Shaping a nanobody against a putative pre-16S rRNA nuclease

Our starting design is a nanobody that lies along a helix of its target, a putative pre-16S rRNA nuclease from a Berkelbacteria bacterium, and reaches across to the end of a second helix. All structures here are computer models, and the effects on binding are predicted from them, not measured.

The target sequence is: MSKLGLDIGEKRVGVAVNPTGELILELPTINYQSLAGLIEQLGLLVDEYRINQIVVGRPRAGGQLAAMLPSLVEKLNGVELIQLNESLTTKEAERQLSAEGRPGDSDARAAKIILEQYLNTQLHD

The starting nanobody is: QVQLQESGGGLVQPGGSLRLSCAASGSTDFLHRVGWYRQPPGKQREWVATIFGNGFTVYADSVKGRFAISRDNAKNTVYLQMNDLKPEDTAVYYCNARRFGESSWGQGTQVTVSS

Residues are numbered sequentially along each chain, without an antibody numbering scheme. The target's Glu40 accepts hydrogen bonds from the binder's framework Tyr37 and CDR2 Thr50, while framework Trp47 covers target Ala36, Gly37 and Glu40. Also in CDR2, Phe52 rests on target Leu76, Phe56 on Lys75, and Val58 on Ala36 and Ile39. Further along the helix, the target's Asp47 forms a salt bridge with CDR1 Arg33 and a main-chain hydrogen bond with CDR3 Gly101, and its Leu44 lies against CDR3 Arg98.

Each variant is made from the best nanobody so far, which we call the incumbent.

We begin with Val58Met, replacing the valine that sits on target Ala36 and Ile39. This is predicted to diminish binding. The variant has no reliable pose, so its contacts are unknown, but a long methionine may fit poorly where a compact, branched residue sat.

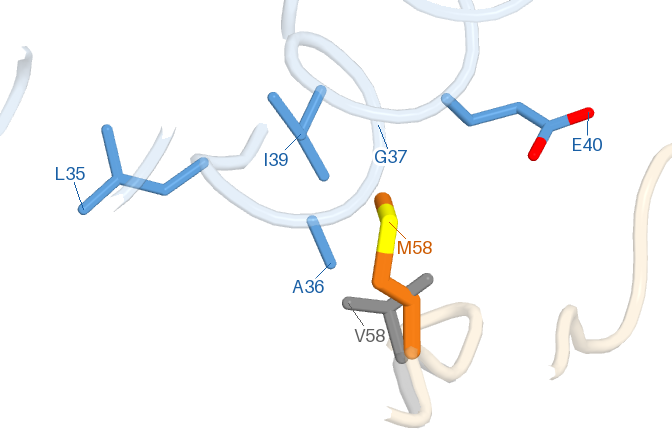
Val58Met is overlaid on the earlier pose, with the old side chain gray, the new one orange, and target residues including Ala36, Ile39 and Glu40 blue. Only one of the repeated predictions is pictured each time, with dashes for its possible hydrogen bonds; the text goes by what most predictions agree on, which may be fewer bonds.

Thr50Asp changes the threonine that hydrogen-bonds to target Glu40. Predicted binding diminishes, and no dependable pose emerges. The likely trouble is that a hydrogen-bond donor becomes a negative charge facing another negative charge.

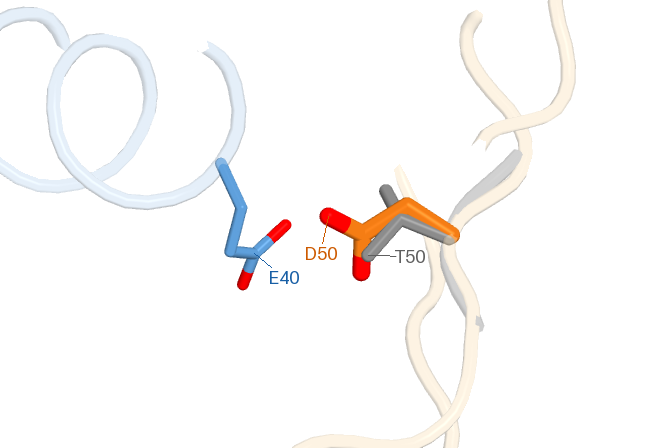
Thr50Asp is overlaid on the earlier pose beside target Glu40.

Tyr59Arg alters a CDR2 tyrosine that only grazes target Ala36. It too is predicted to diminish binding. The nanobody cannot be placed with confidence, and so faint an original contact does not explain the loss.

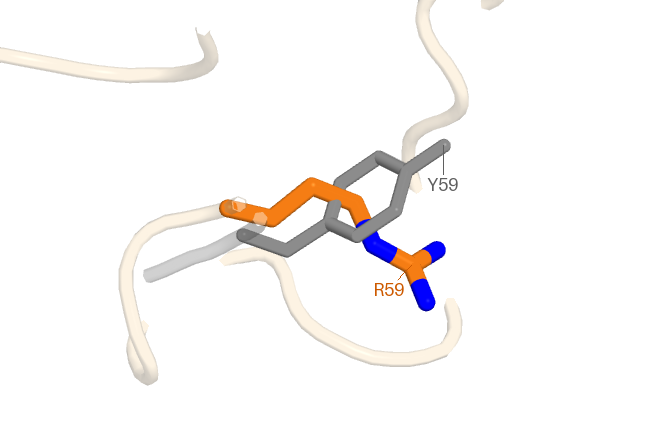
Tyr59Arg is shown with no target residue close enough to draw.

Phe52Trp enlarges the ring resting on target Leu76. The mutation is predicted to boost binding, and this variant becomes the incumbent. Tryptophan lies against target Gly43, where the lack of a side chain plausibly leaves room for a broad ring. Elsewhere, binder Arg98 gains a salt bridge to target Glu48, and binder Phe100 and Gly101 gain backbone hydrogen bonds to target Asp47, which loses its bridge to Arg33. Some of the benefit may come from this resettling.

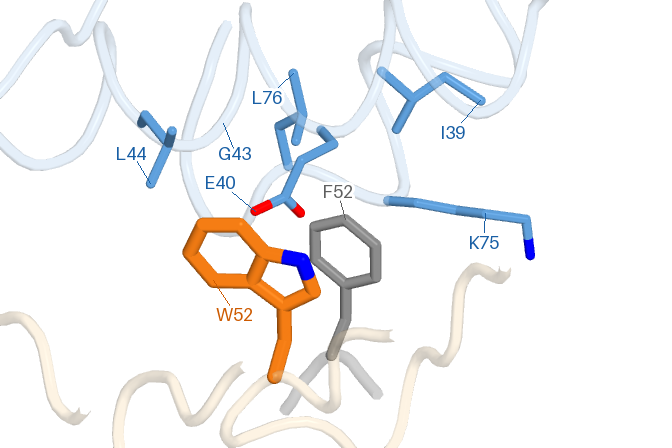
Phe52Trp appears among target residues including Glu40, Gly43 and Leu76.

Now take Phe56Ile, Tyr59Trp, Arg98Asn and Gly101Leu together. In the incumbent, Phe56 touches target Ile39 and Lys75, Tyr59 brushes Ala36, Arg98 meets Leu44 and Glu48, and the Gly101 backbone bonds to Asp47. The set is predicted to diminish binding sharply, and gives no trustworthy pose. Losing a ring, a charge or glycine's flexibility could each matter, but we cannot separate them.

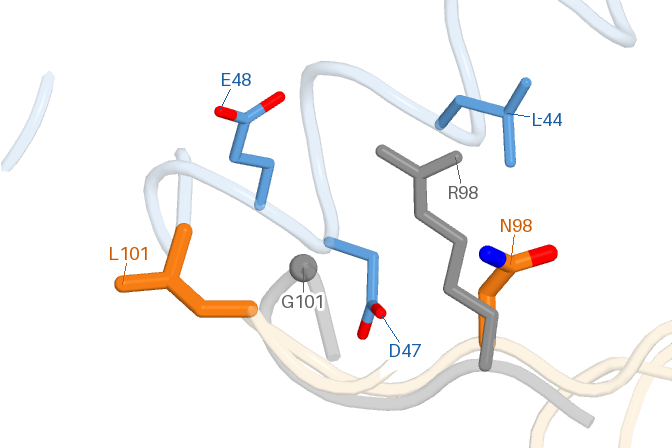
Arg98Asn and Gly101Leu are shown with target Leu44, Asp47 and Glu48.

Thr50Glu returns to the threonine that bonds to and leans on target Glu40. Modelled binding diminishes greatly. There is no firm pose to inspect, though as with aspartate, repulsion between carboxylates is a reasonable inference.

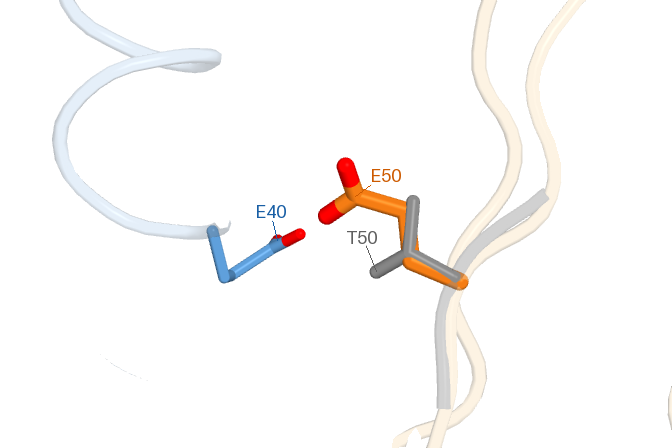
Thr50Glu is overlaid on the earlier pose next to target Glu40.

Tyr59Leu puts an aliphatic side chain in place of the tyrosine skimming target Ala36. The prediction is a boost in binding, so Leu59 joins Trp52 in the incumbent. Leucine makes the same glancing contact, which leaves the gain unexplained; an indirect effect on how CDR2 sits is possible.

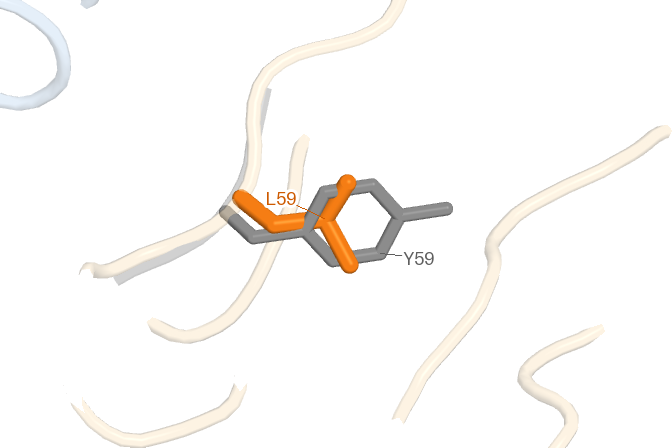
Tyr59Leu is drawn with no target residue in close range.

Thr28Ile changes a CDR1 residue that has no lasting contact with the target. Predicted binding is essentially unchanged, and the incumbent stays. Binder Trp52 trades a contact with target Leu76 for one with Asp47, but the isoleucine itself finds no partner, which probably explains the indifference.

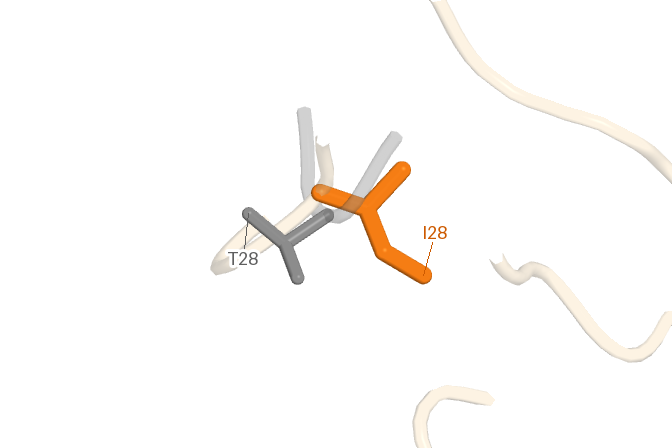
Thr28Ile is shown with no target residue near enough to include.

The next variant combines Thr50Asn, Phe56Asp, Arg98Phe and Gly101Asn. The old residues engage, in order, the target's Glu40, its Ile39 and Lys75, its Leu44, and its Asp47. Together the mutations are predicted to diminish binding severely. No convincing pose is found, perhaps because so much of the interface is disturbed at once, and no single mutation can take the blame.

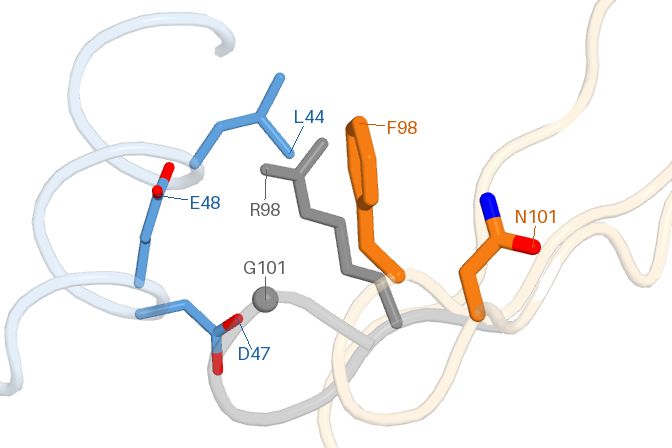
Arg98Phe and Gly101Asn are overlaid on the earlier pose near target Leu44, Asp47 and Glu48.

Phe56Tyr adds a hydroxyl to the ring lying against target Ile39 and Lys75. That one group is predicted to diminish binding greatly. Tyrosine keeps the contact with Lys75 but loses Ile39, suggesting that a polar tip is poorly accommodated beside this nonpolar patch.

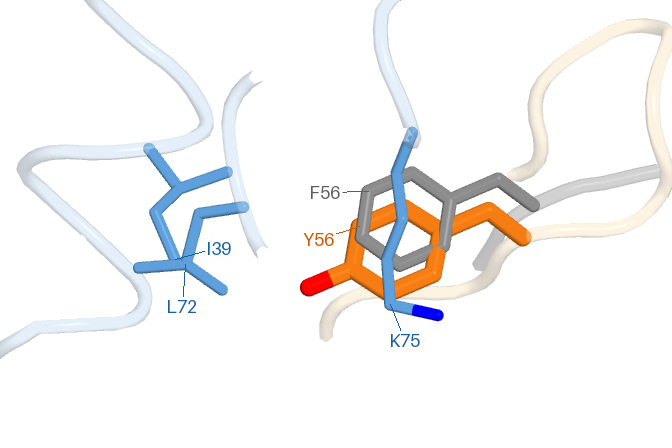
Phe56Tyr is shown with target Ile39, Leu72 and Lys75.

Leu59Val shortens the leucine that just reaches target Ala36. Computed binding holds about level, so leucine is retained. Valine grazes the same residue, and it seems that either aliphatic side chain will serve at this edge.

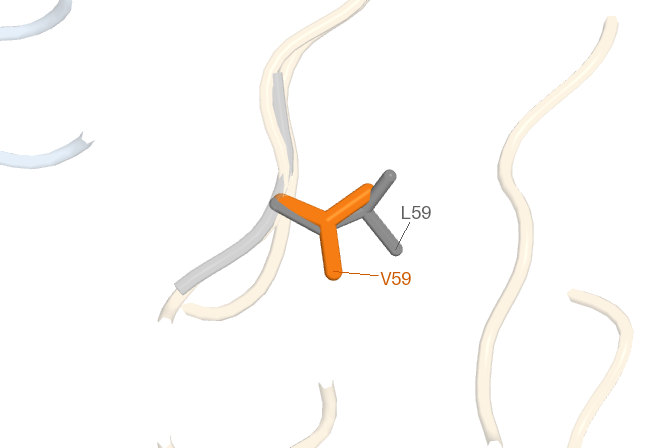
Leu59Val appears with no target residue close enough to draw.

Consider next Leu31Ser, Arg33Thr, Val58Ile and Phe100Arg. At this stage Leu31 has no steady partner, Arg33 pairs with target Glu40 and touches Leu44, and Val58 sits on Ala36 and Ile39. In CDR3, Phe100 lies against target Arg50 and bonds through its backbone to Asp47. The combination is predicted to boost binding, and all four mutations pass into the incumbent.

Ser31 remains out of contact, Thr33 only brushes target Asp47, and Ile58 extends the valine's packing to Glu40. Arg100 still lies on target Arg50, but now hydrogen-bonds to the target backbone at Arg50, Ile51 and Gly78. Arginine's long reach and donor-rich tip suit exposed loop carbonyls. Meanwhile, binder Arg98 gains salt bridges to target Glu40 and Asp47, and binder Tyr37 recovers its bond to Glu40. Binder Trp52 leaves target Gly43, and Gly101 gives up a hydrogen bond to Asp47, although their main chains stay linked. The new polar network is a plausible source of the gain, but the credit belongs to the set.

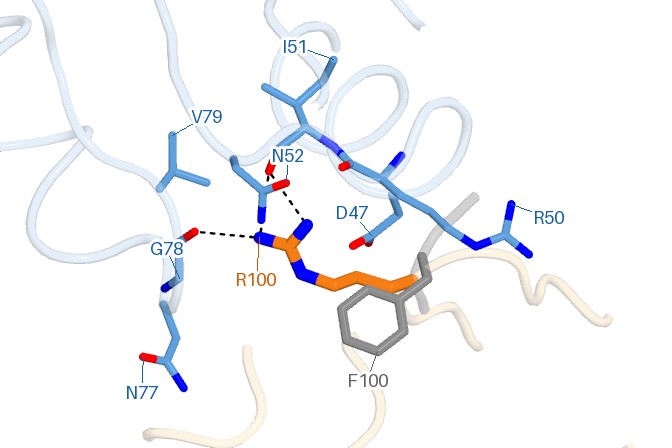
Phe100Arg is shown near target Asp47, Arg50, Ile51 and Gly78, with the old binder overlaid on the new pose.

Thr50Val replaces the hydroxyl that bonds to target Glu40 with a methyl group. Predicted binding is greatly diminished. Valine hardly reaches Glu40, binder Ile58 loses its contact there too, and binder Arg100 lets go of target Ile51 and Gly78. Since valine and threonine are so alike in shape, the hydroxyl is probably what counts.

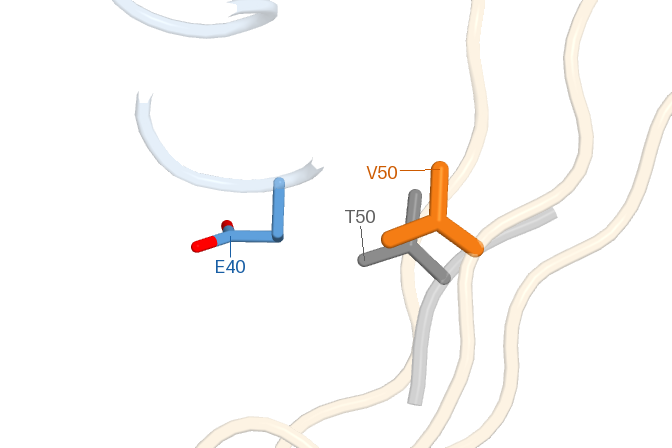
Thr50Val is shown beside target Glu40.

Phe56Ala removes the ring that now rests on target Lys75. This is predicted to diminish binding. Alanine makes no lasting contact, and the hydrogen bonds from binder Asn54 to target Lys75 and from Arg100 to Gly78 disappear. The ring may help steady the nanobody beyond its own patch.

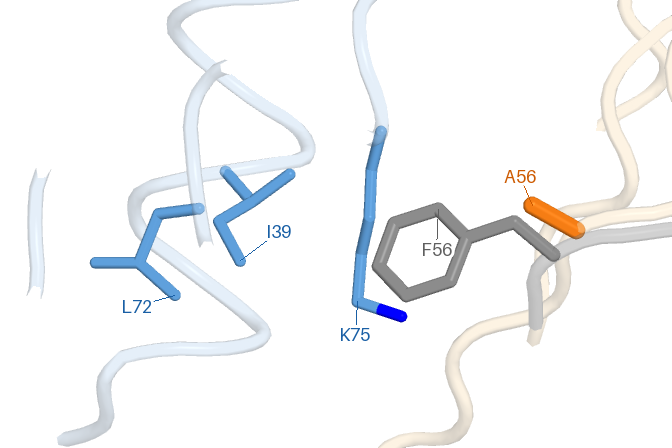
Phe56Ala appears with target Ile39, Leu72 and Lys75.

Ile58Trp changes the residue nestled against target Ala36, Ile39 and Glu40. Binding is expected to diminish steeply. The variant's placement is uncertain, but an indole is probably too bulky for this spot on the helix.

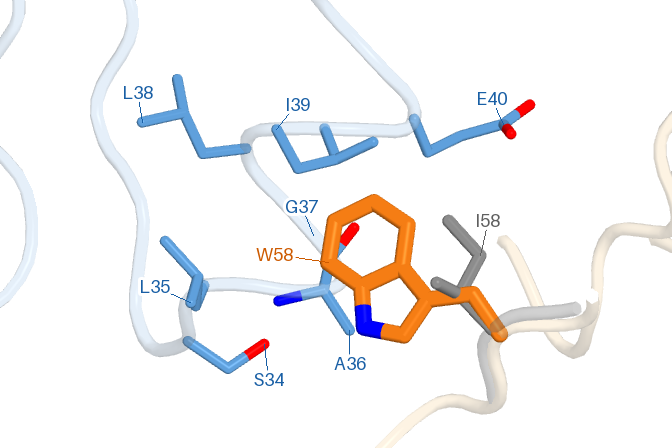
Ile58Trp is overlaid on the earlier pose beside target residues Ser34 through Glu40.

Ile58Pro exchanges the same isoleucine, with the same contacts, for a small cyclic residue. Again the prediction is greatly diminished binding. Proline merely skims target Ala36. Binder Tyr37 and Arg98 gain packing on target Glu40 and Gly43, respectively, but Asn54 and Arg100 lose their bonds to the target backbone at Lys75 and Gly78. Proline offers less reach and may also distort the binder's strand.

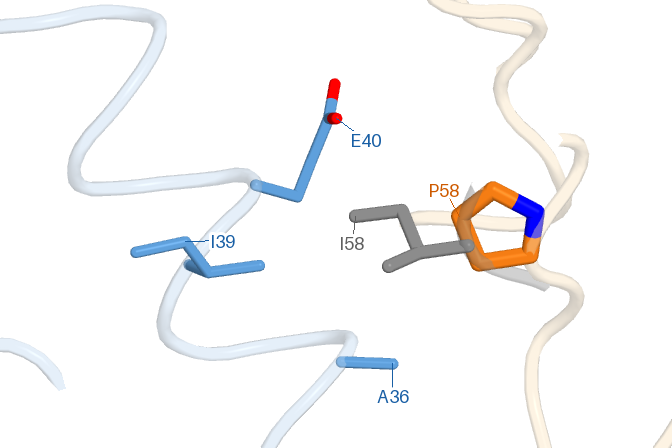
Ile58Pro is shown with target Ala36, Ile39 and Glu40.

Asn54Phe replaces the CDR2 asparagine that hydrogen-bonds to the backbone of target Lys75. The mutation is predicted to diminish binding by a wide margin. Phenylalanine scarcely meets Lys75 and its ring cannot supply that bond, so a polar contact appears to be lost with little packing in return.

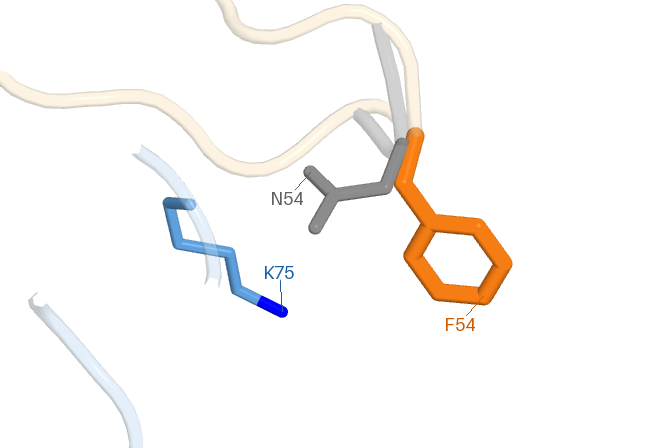
Asn54Phe is shown by target Lys75, with the old binder overlaid on the new pose.

Ile58Tyr brings a phenol ring to the position covering target Ala36, Ile39 and Glu40. Modelled binding diminishes heavily, and no reliable pose results. As with tryptophan, crowding is the likely cause.

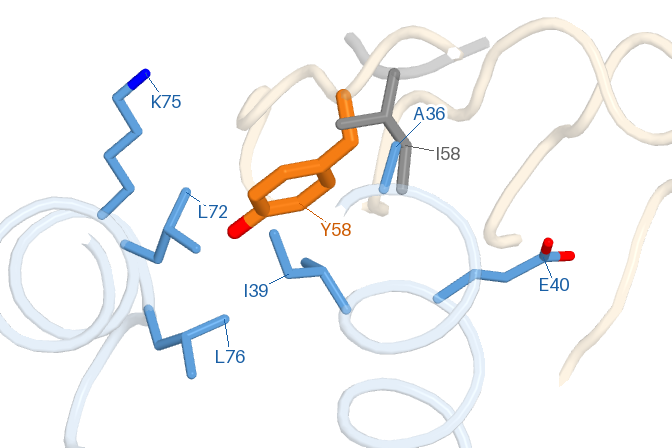
Ile58Tyr appears among target residues including Ala36, Ile39, Glu40 and Lys75.

Another variant carries Phe30Ser, Thr57Ala, Ile58Thr and Arg100Pro. Phe30 and Thr57 have no steady partners, Ile58 packs against the target helix, and Arg100 bonds to the target backbone at Arg50, Ile51 and Gly78. The group is predicted to diminish binding. Thr58 only grazes target Ala36, and Pro100 only grazes Asp47 and Arg50. Binder Trp52 picks up target Glu40 and Gly43, while Asn54 loses its bond to Lys75. Positions 58 and 100 are the natural suspects, though neither is tested alone here.

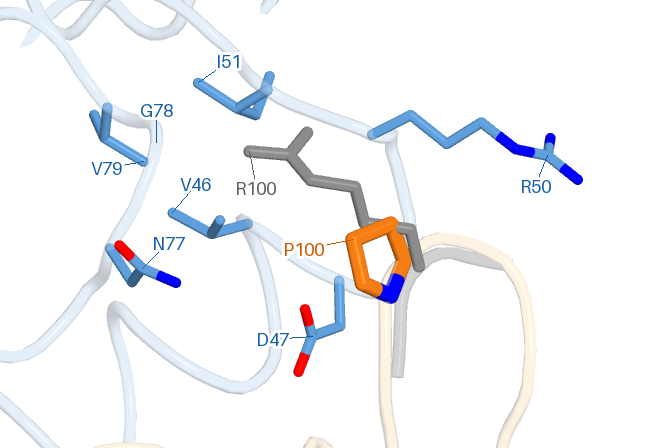
Arg100Pro is shown near target residues including Asp47, Arg50, Ile51 and Gly78.

The best design overall therefore carries Leu31Ser, Arg33Thr, Phe52Trp, Val58Ile, Tyr59Leu and Phe100Arg. Together these are predicted to boost binding greatly over the start, with moderate confidence in the modelled interface.

Its sequence is: QVQLQESGGGLVQPGGSLRLSCAASGSTDFSHTVGWYRQPPGKQREWVATIWGNGFTILADSVKGRFAISRDNAKNTVYLQMNDLKPEDTAVYYCNARRRGESSWGQGTQVTVSS

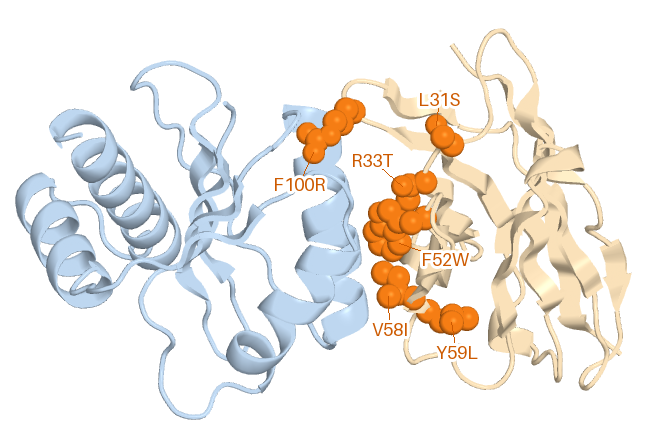
The whole final complex shows the target in pale blue and the binder in pale orange, with side chains that differ from the start as orange spheres.

So what does this target want from a binder? The predictions favor meeting its acidic helix with hydrogen-bond donors and positive charge: binder Tyr37 and Thr50 on target Glu40, and Arg98 bridging Glu40 and Asp47. They favor nonpolar packing of the right size around that center, with the binder's unchanged Trp47, tryptophan at 52, phenylalanine at 56, and a branched isoleucine or valine at 58. At the edges, the favored design bonds to the target's backbone through Asn54, Arg100 and Gly101, although the evidence for binder positions 98, 100 and 101 comes only from combined mutations. Leucine or valine suits position 59, for reasons the contacts do not reveal.

The predictions argue against an acid or the loss of the hydroxyl at binder position 50, phenylalanine at 54, a polar tip or a missing ring at 56, methionine, proline or a large aromatic at 58, and arginine at 59.